Fitting a nanobody to a Pseudomonas CdiI immunity domain

A helical surface that mixes leucines with lysines, aspartate and small polar residues poses a double problem. A binder must cover the hydrophobic side chains closely, yet leave each charged group with either water or a suitable partner. The site considered here, on a CdiI immunity protein domain-containing protein from Pseudomonas, is such a surface.

Target sequence: MNKPLTELQQFFGAYFNQDWTEEYSSADEVIDSFLQDSSKDVIISVKKEILELINSYTNESDLQENLLYEQYCYYYYSHQWPSGLLWLSHIMKKFDKYLNTMKF

Starting nanobody: QVQLVESGGGLVQAGGSLRLSCGASGTIGRILIMGWYRQASGKQRELVASILITGLLLYADSVKGRFTISRDNAKNTVYLQMNSLKPEDTAVYYCKADILRDLNLLEYWGQGTQVTVSS

The two are predicted to dock like this:
Amino acid sequence: MNKPLTELQQFFGAYFNQDWTEEYSSADEVIDSFLQDSSKDVIISVKKEILELINSYTNESDLQENLLYEQYCYYYYSHQWPSGLLWLSHIMKKFDKYLNTMKF
Amino acid sequence: QVQLVESGGGLVQAGGSLRLSCGASGTIGRILIMGWYRQASGKQRELVASILITGLLLYADSVKGRFTISRDNAKNTVYLQMNSLKPEDTAVYYCKADILRDLNLLEYWGQGTQVTVSS
Repeated sequence: MNKPLTELQQFFGAYFNQDWTEEYSSADEVIDSFLQDSSKDVIISVKKEILELINSYTNESDLQENLLYEQYCYYYYSHQWPSGLLWLSHIMKKFDKYLNTMKF
Repeated sequence: QVQLVESGGGLVQAGGSLRLSCGASGTIGRILIMGWYRQASGKQRELVASILITGLLLYADSVKGRFTISRDNAKNTVYLQMNSLKPEDTAVYYCKADILRDLNLLEYWGQGTQVTVSS
């Protein structure tokens, strides 16, 4: 790969890679691991990119395709979430909760 | 900056119907998800029904076929028509909205409205 990955691509591609279930027992475990591993600036950058993604996609099928093929996310969220918008919103809530603990 | 106001709760006999309303007011950005949660005494709050900006409707299995969510985008209002009510539906019903404003996803809750279904 000759072009730099975005922070979102690095998050999804590294943590939700094709074999992520070999290392983690749940998607929430994966998210928590990313938060523990990452600086505040990285978390904020990924948060901003997730918000831009949410704002750009109002069709569920298009969002699902983007997550897999453009963001390299191999978590099949539809097994646990009826919509990718709901799963991404859940991620945002976890990020915000974690960021608030860093401020205190 | 955003206020959610629920109305329409009350006491009803089993088999009856209620219609809940939730209006959003204030500095409203883009509403991505709007819907209803409920919390029975001693239990965790659970999703009842929601409507996404995409038009997708989501229902808890326990209310499918009995409850109908709808919205009026011009009024920023969501409705929950509750038919064939059961004592198990007794709970405080909360309106929730997830609103995107200035690239921040903000969660707002209403104060809740009591629904009591007598046997």

Residues are numbered sequentially along each chain, not by an antibody convention, and CDR1, CDR2 and CDR3 are the nanobody's binding loops. Every structure and outcome here is a computational prediction, not a measurement. Each trial makes its replacements in the current lead, which is initially the starting nanobody.

Trial 1. Problem: What do L58S in CDR2 and L100F and L103I in CDR3 do together? Solution: They are predicted to weaken binding. They combine a smaller polar side chain, a new aromatic ring and a shifted branch, but neither the start nor the variant can be placed reliably on the target, so contacts cannot explain the result.

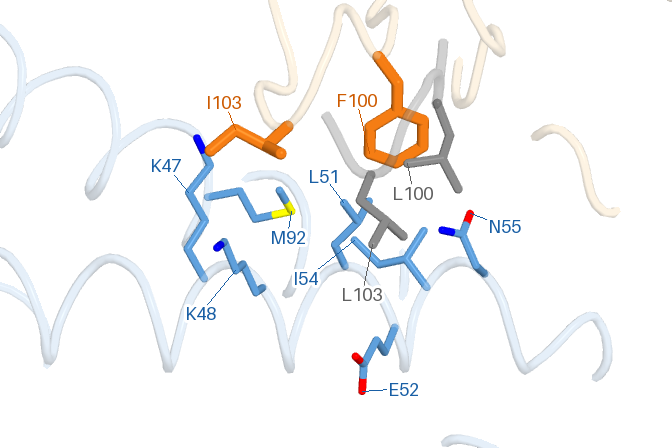
Binder replacements L100F and L103I, with old side chains in gray, new ones in orange and target residues, including K47, K48 and L51, in blue. Each close-up shows one of several predicted models, with close polar atoms joined by dashes; the discussion ignores those that don't recur across predictions.

Trial 2. Problem: How does CDR2 respond to two aromatic replacements, L52Y and L58W? Solution: Computed binding goes down. Both add bulk, but without a dependable model of either complex the cause remains open.

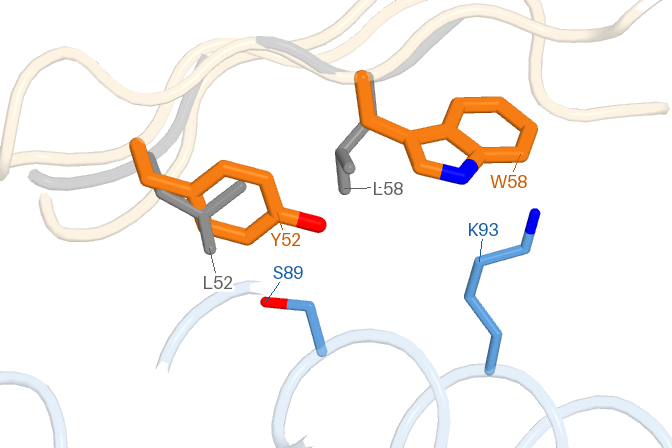
L52Y and L58W near target S89 and K93, with the old binder superimposed on the new pose.

Trial 3. Problem: What follows from N104S alone, in CDR3? Solution: It is predicted to be harmless, leaving binding about the same. One polar side chain gives way to a shorter one, and the binding mode stays uncertain. The starting nanobody remains the current lead.

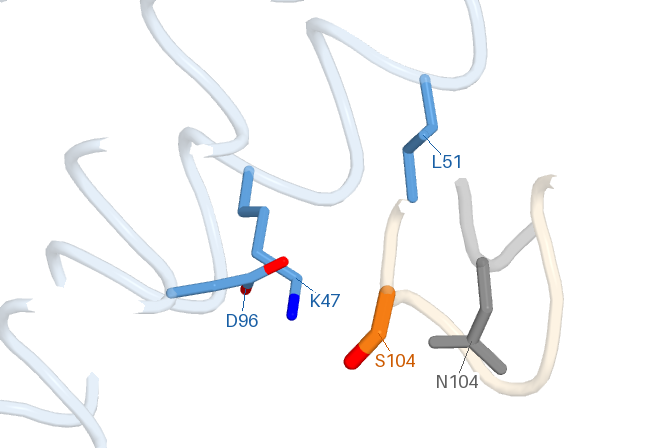
N104S beside target K47, L51 and D96.

Trial 4. Problem: How does L58F in CDR2 fare? Solution: It is disfavored by the calculation. Phenylalanine keeps the position hydrophobic, so size or shape may matter, though there are no trustworthy contacts to test that idea against.

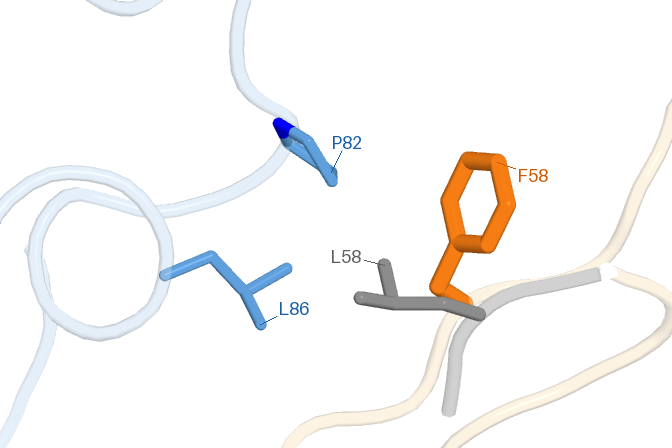
L58F beside target P82 and L86.

Trial 5. Problem: What happens with one replacement in each loop, L32G in CDR1, T54S in CDR2 and L105F in CDR3? Solution: The variant is predicted to bind worse. Two side chains are trimmed and one enlarged. The nanobody still has no well-defined placement, and the three effects cannot be separated.

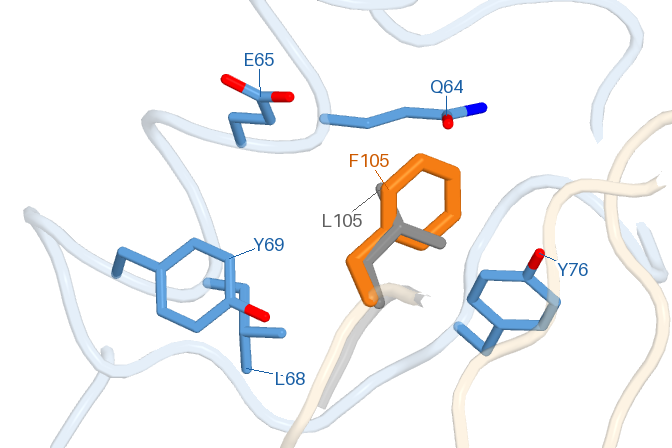
L105F near target L68, Y69 and Y76, with the old binder superimposed on the new pose.

Trial 6. Problem: What is the effect of L100I in CDR3? Solution: It is predicted to strengthen binding, and this variant becomes the current lead. The nanobody now takes a well-defined position, with its I100 against target L51. Isoleucine has the same atoms as leucine but branches closer to the backbone, which may steady the loop or fit this hydrophobic spot on the helix more closely.

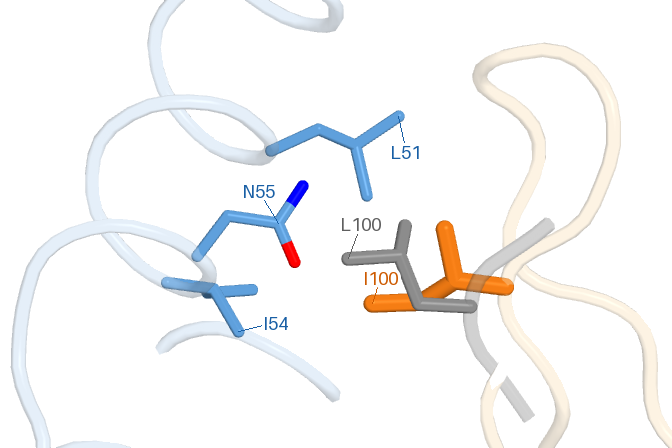
L100I beside target L51, I54 and N55.

Trial 7. Problem: What comes of pairing T54F in CDR2 with N104S in CDR3? Solution: Computed binding goes down. Binder T54 touches only target T58, whereas F54 spreads over target Y57, T58, N59, E60, L63 and L85, and binder R30 gains packing against target N55. However, binder N104 hydrogen-bonds to target K47, while S104 merely grazes that lysine and target L51. The lost bond may outweigh the wider packing.

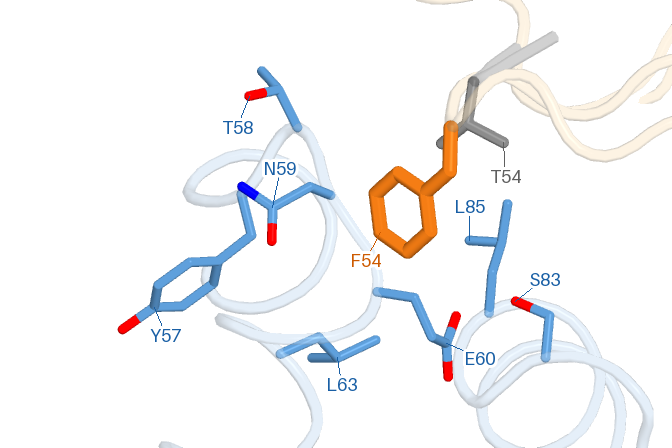
T54F among target Y57, T58, N59, E60, L63 and L85.

Trial 8. Problem: How do R30T and I33S, both in CDR1, affect the design? Solution: The pair is predicted to be harmful. Binder R30 hydrogen-bonds to target N55, which T30 scarcely reaches. Binder I33 rests on target L86, while S33 finds no lasting partner. The salt bridge from binder D98 to target K93 also disappears, suggesting that shortening these side chains loosens the interface beyond their own loop.

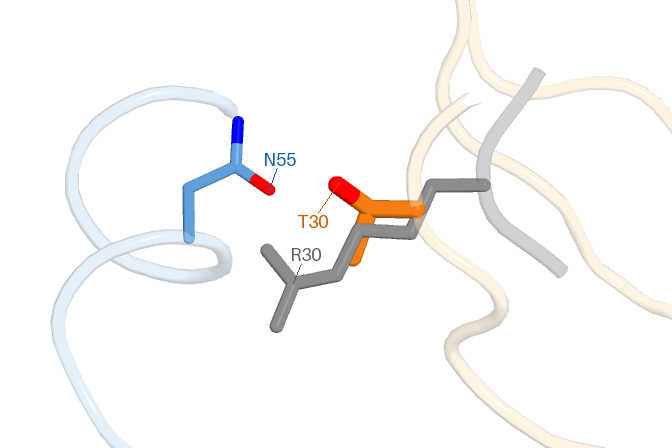
R30T beside target N55.

Trial 9. Problem: What do D98L, N104D and L105I do in CDR3? Solution: They are predicted to weaken binding greatly, and the complex loses its defined arrangement. In the current lead, D98 pairs with target K93, N104 bonds to target K47, and L105 lies on target S89 and M92. Leucine cannot balance a lysine's charge, which makes D98L a plausible cause, although this trial does not isolate it.

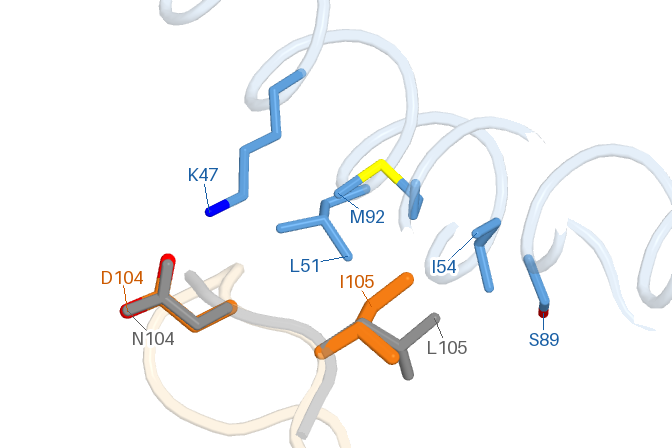
L105I and N104D near target K47, L51, S89 and M92, with the variant superimposed on the earlier design's pose.

Trial 10. Problem: How does the calculation treat L56Y in CDR2 with L103M in CDR3? Solution: The variant is predicted to bind worse. Binder L56 only brushes target P82 and S83, whereas Y56 settles against the proline. Binder L103 lies along target K48, but M103 meets target L51 instead, and binder R30 adds packing on target N55. Leaving the lysine's hydrocarbon stem may be costly, but the contacts give no clear explanation.

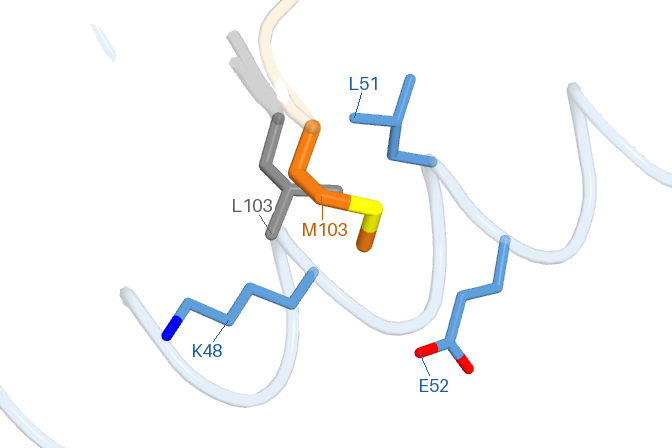
L103M beside target K48, L51 and E52.

Trial 11. Problem: What results from L58W in CDR2 and D98Y in CDR3? Solution: Computed binding goes down sharply, and no reliable placement remains. In the current lead, L58 sits against target P82 and D98 forms the salt bridge to target K93. Tryptophan may crowd the proline, and tyrosine lacks the negative charge, so either could contribute.

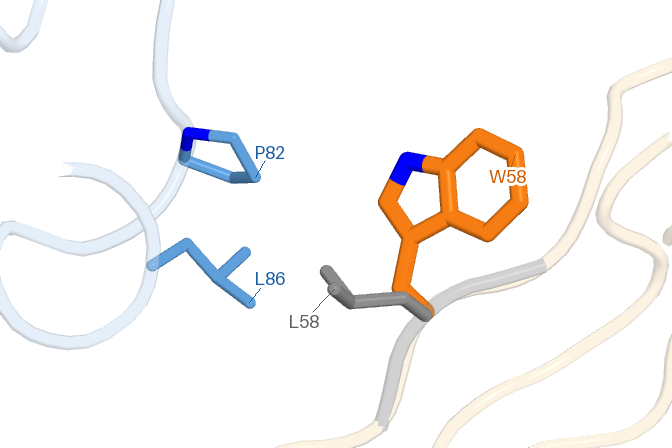
L58W near target P82 and L86, with the variant superimposed on the earlier design's pose.

Trial 12. Problem: What about L58N in CDR2, with D98N and N104F in CDR3? Solution: The set is strongly disfavored by the calculation, and its binding mode is unresolved. It alters the binder's partners for target P82, K93 and K47 at once. Asparagine at 98 keeps roughly the shape of aspartate without its charge, so the result fits a need for that charge but does not prove it.

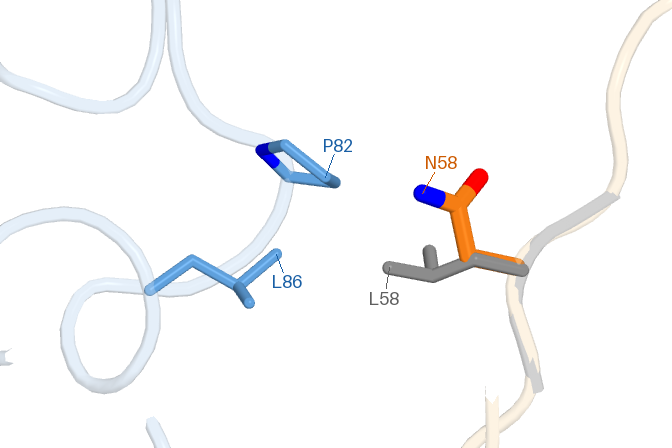
L58N near target P82 and L86, with the variant superimposed on the earlier design's pose.

Trial 13. Problem: How do R30L in CDR1 and K96Y and D98P in CDR3 fare? Solution: The variant is predicted to bind far worse and cannot be positioned with confidence. Binder K96 lies close to target K93, so replacing it could relieve repulsion. Yet the binder also gives up the side chains that bond to target N55 and K93, and proline may distort CDR3. Any benefit from K96Y is hidden.

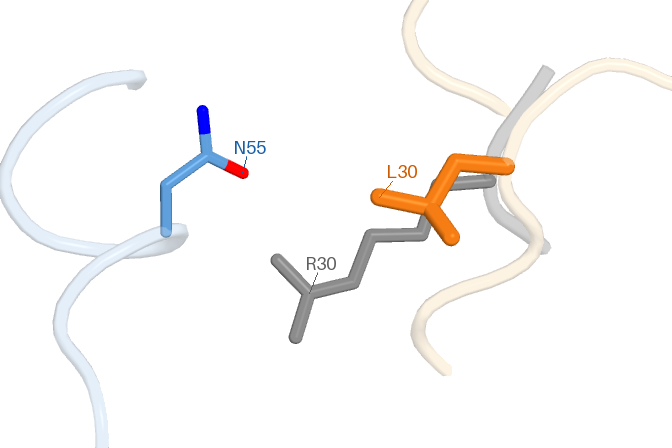
R30L beside target N55.

Trial 14. Problem: What does N104Y in CDR3 do by itself? Solution: It is predicted to weaken binding. Binder N104 hydrogen-bonds to target K47, whereas the tyrosine variant has no dependable docked structure. Tyrosine can form hydrogen bonds too, but its hydroxyl sits beyond a rigid ring that is probably too large for this spot.

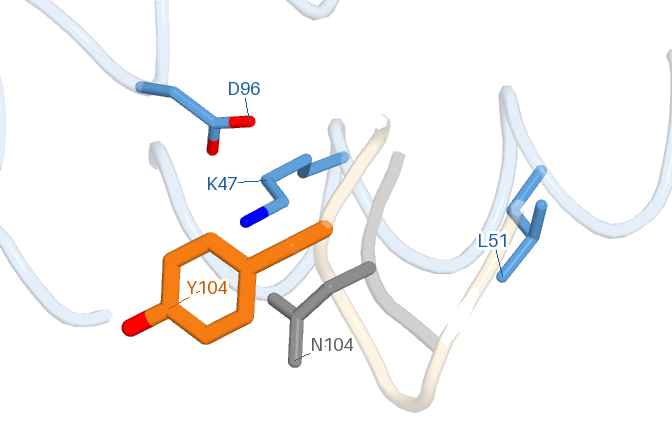
N104Y beside target K47, L51 and D96.

Trial 15. Problem: What happens when CDR3 receives I100W and L105V? Solution: They are predicted to be very harmful, and the nanobody's position becomes uncertain. In the current lead, I100 covers target L51 and L105 covers target S89 and M92. Both new residues are hydrophobic, so that property alone seems insufficient: tryptophan may overfill one space while valine underfills the other.

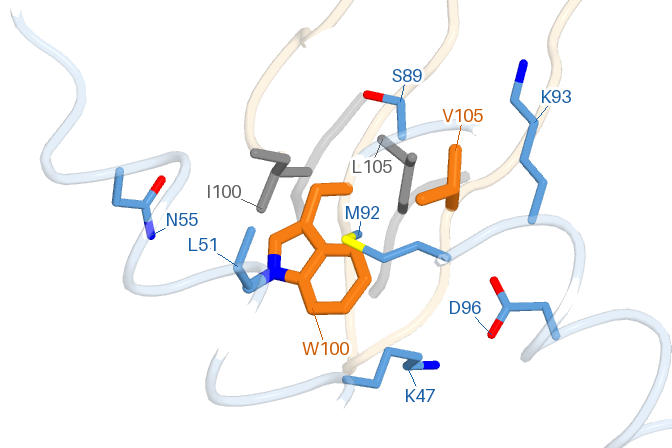
L105V and I100W near target L51, N55, S89 and M92.

Trial 16. Problem: What follows from I33R in CDR1, L52V in CDR2 and L103E in CDR3? Solution: Computed binding falls steeply, with no convincing model of the complex. In the current lead, I33 touches target L86, L52 touches target L85 and L86, and L103 lies along target K48. Two charges and a shorter side chain probably spoil this packing. Any attraction between the new glutamate and the target's lysines does not rescue the set.

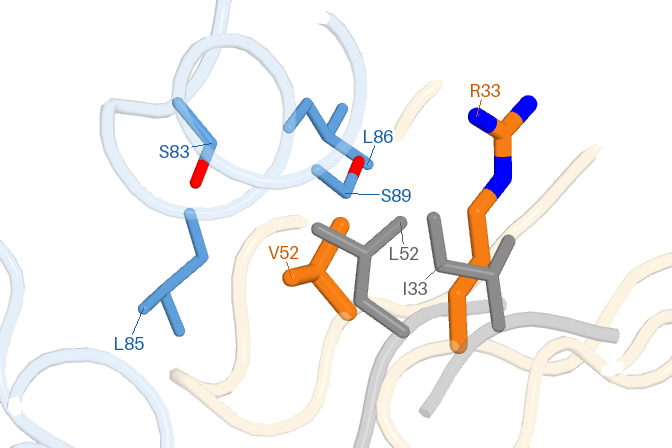
L52V and I33R near target S83, L85, L86 and S89.

Trial 17. Problem: How does T54F in CDR2 fare with N104S and L105I in CDR3? Solution: The combination is favored by the calculation and becomes the current lead. Binder F54 extends the threonine's contact with target T58 to target Y57, N59, E60, L63 and L85. Binder position 104 trades its hydrogen bond to target K47 for one to target D96, while the backbone of binder L103 takes up the lysine. Binder I105 keeps the leucine's contacts with target S89 and M92 and adds target K93, though binder L32 leaves target I54. Only L105I separates this variant from trial 7, so it makes the difference in this setting, perhaps by seating CDR3 so that its polar groups find partners.

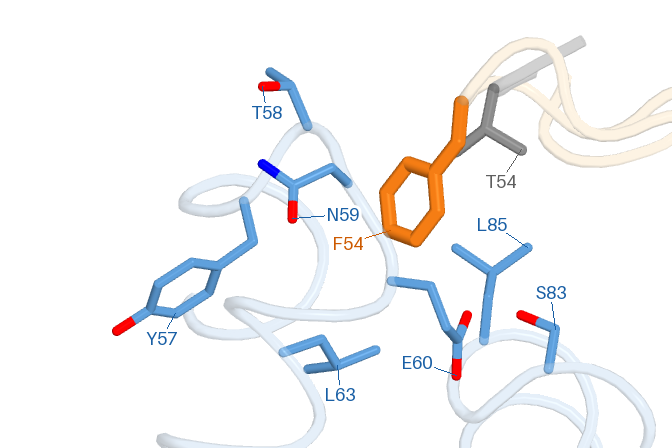
T54F among target Y57, T58, N59, E60, L63 and L85.

Trial 18. Problem: What is the effect of L32F in CDR1? Solution: It is predicted to weaken binding. Binder L32 touches target L85, and F32 also reaches target I54 and S89. Meanwhile binder F54 loses target T58, N59 and L63. The two rings may compete for room around target L85, so that a local gain costs a neighbor its fit.

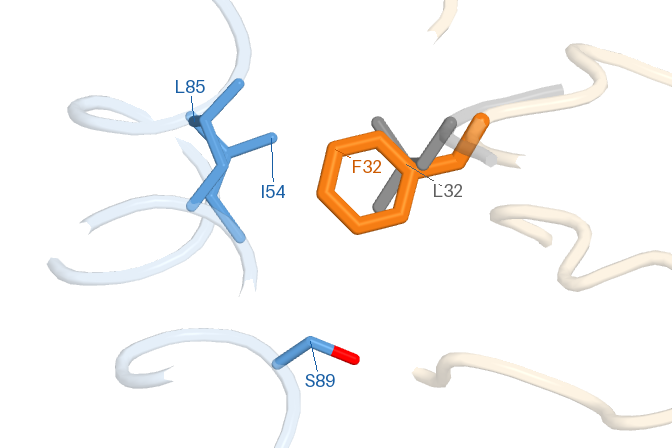
L32F beside target I54, L85 and S89.

Trial 19. Problem: What do L103I and E107D do in CDR3? Solution: Computed binding goes up, and both are kept. Binder I103 retains the backbone hydrogen bond to target K47 and the packing on target K48, but gives up target L51. Binder D107 keeps the salt bridge to target K93 without the glutamate's packing there. Elsewhere, binder I105 picks up target L51, binder S104 adds a hydrogen bond to target K47, and binder L32 regains target I54. The pair may let neighboring residues settle more closely, but neither replacement can be credited alone.

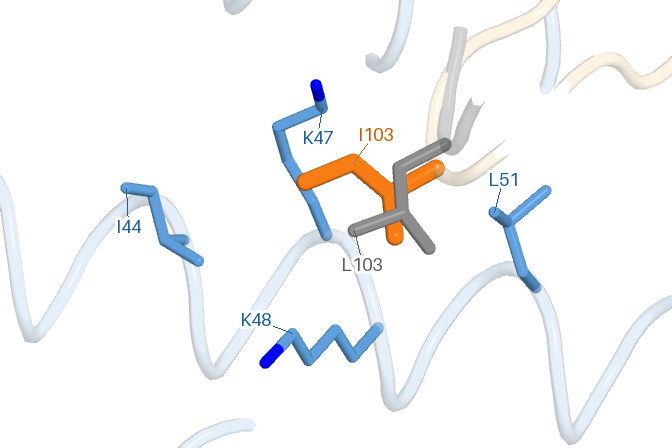
L103I beside target I44, K47, K48 and L51.

The best design overall comes from trial 19. It carries T54F, L100I, L103I, N104S, L105I and E107D, has a confidently modelled interface, and is predicted to bind far better than the start.

Final sequence: QVQLVESGGGLVQAGGSLRLSCGASGTIGRILIMGWYRQASGKQRELVASILIFGLLLYADSVKGRFTISRDNAKNTVYLQMNSLKPEDTAVYYCKADIIRDISILDYWGQGTQVTVSS

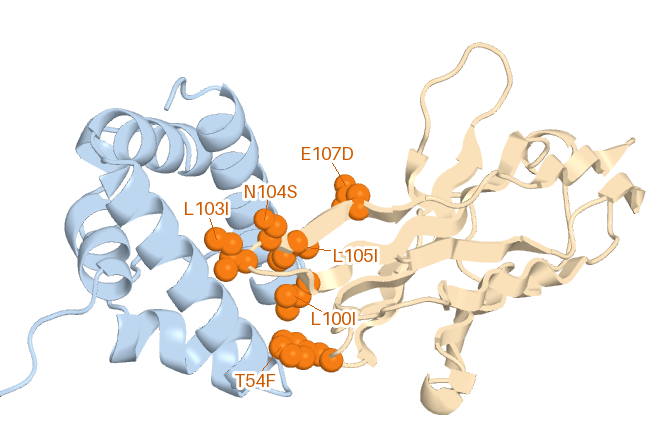
The whole final complex, with the target in pale blue, the binder in pale orange and side chains that differ from the start as orange spheres.

The predictions favor a binder that covers this target's helices with medium-sized, branched hydrophobic side chains. In CDR3, I100 and I105 share target L51, I105 also covers target S89 and M92, and I103 lies along target K48. Binder L32 meets target I54 and L85, binder I33 and L52 meet target L86, and binder L58 meets target P82. An aromatic ring fits at binder position 54, across target Y57 to E60, L63 and L85, although it is favored only alongside suitable CDR3 replacements.

Around that packing, the predictions favor polar partners of the appropriate reach. Aspartates at binder positions 98 and 107 pair with target K93, a serine at binder position 104 bonds to target K47 and D96, and binder R30 reaches target N55. Binder K96 remains near the like charge of target K93, and the value of replacing it alone is untested.

The calculation disfavors aromatic bulk at binder positions 32, 58 and 104, as well as the combinations that put rings at 100 or charges at 33 and 103. Every variant lacking binder D98 is predicted to bind far worse, though each carries other replacements too. Wider contact at one position is no guarantee of better predicted binding, while a change as modest as leucine to isoleucine can tip the balance.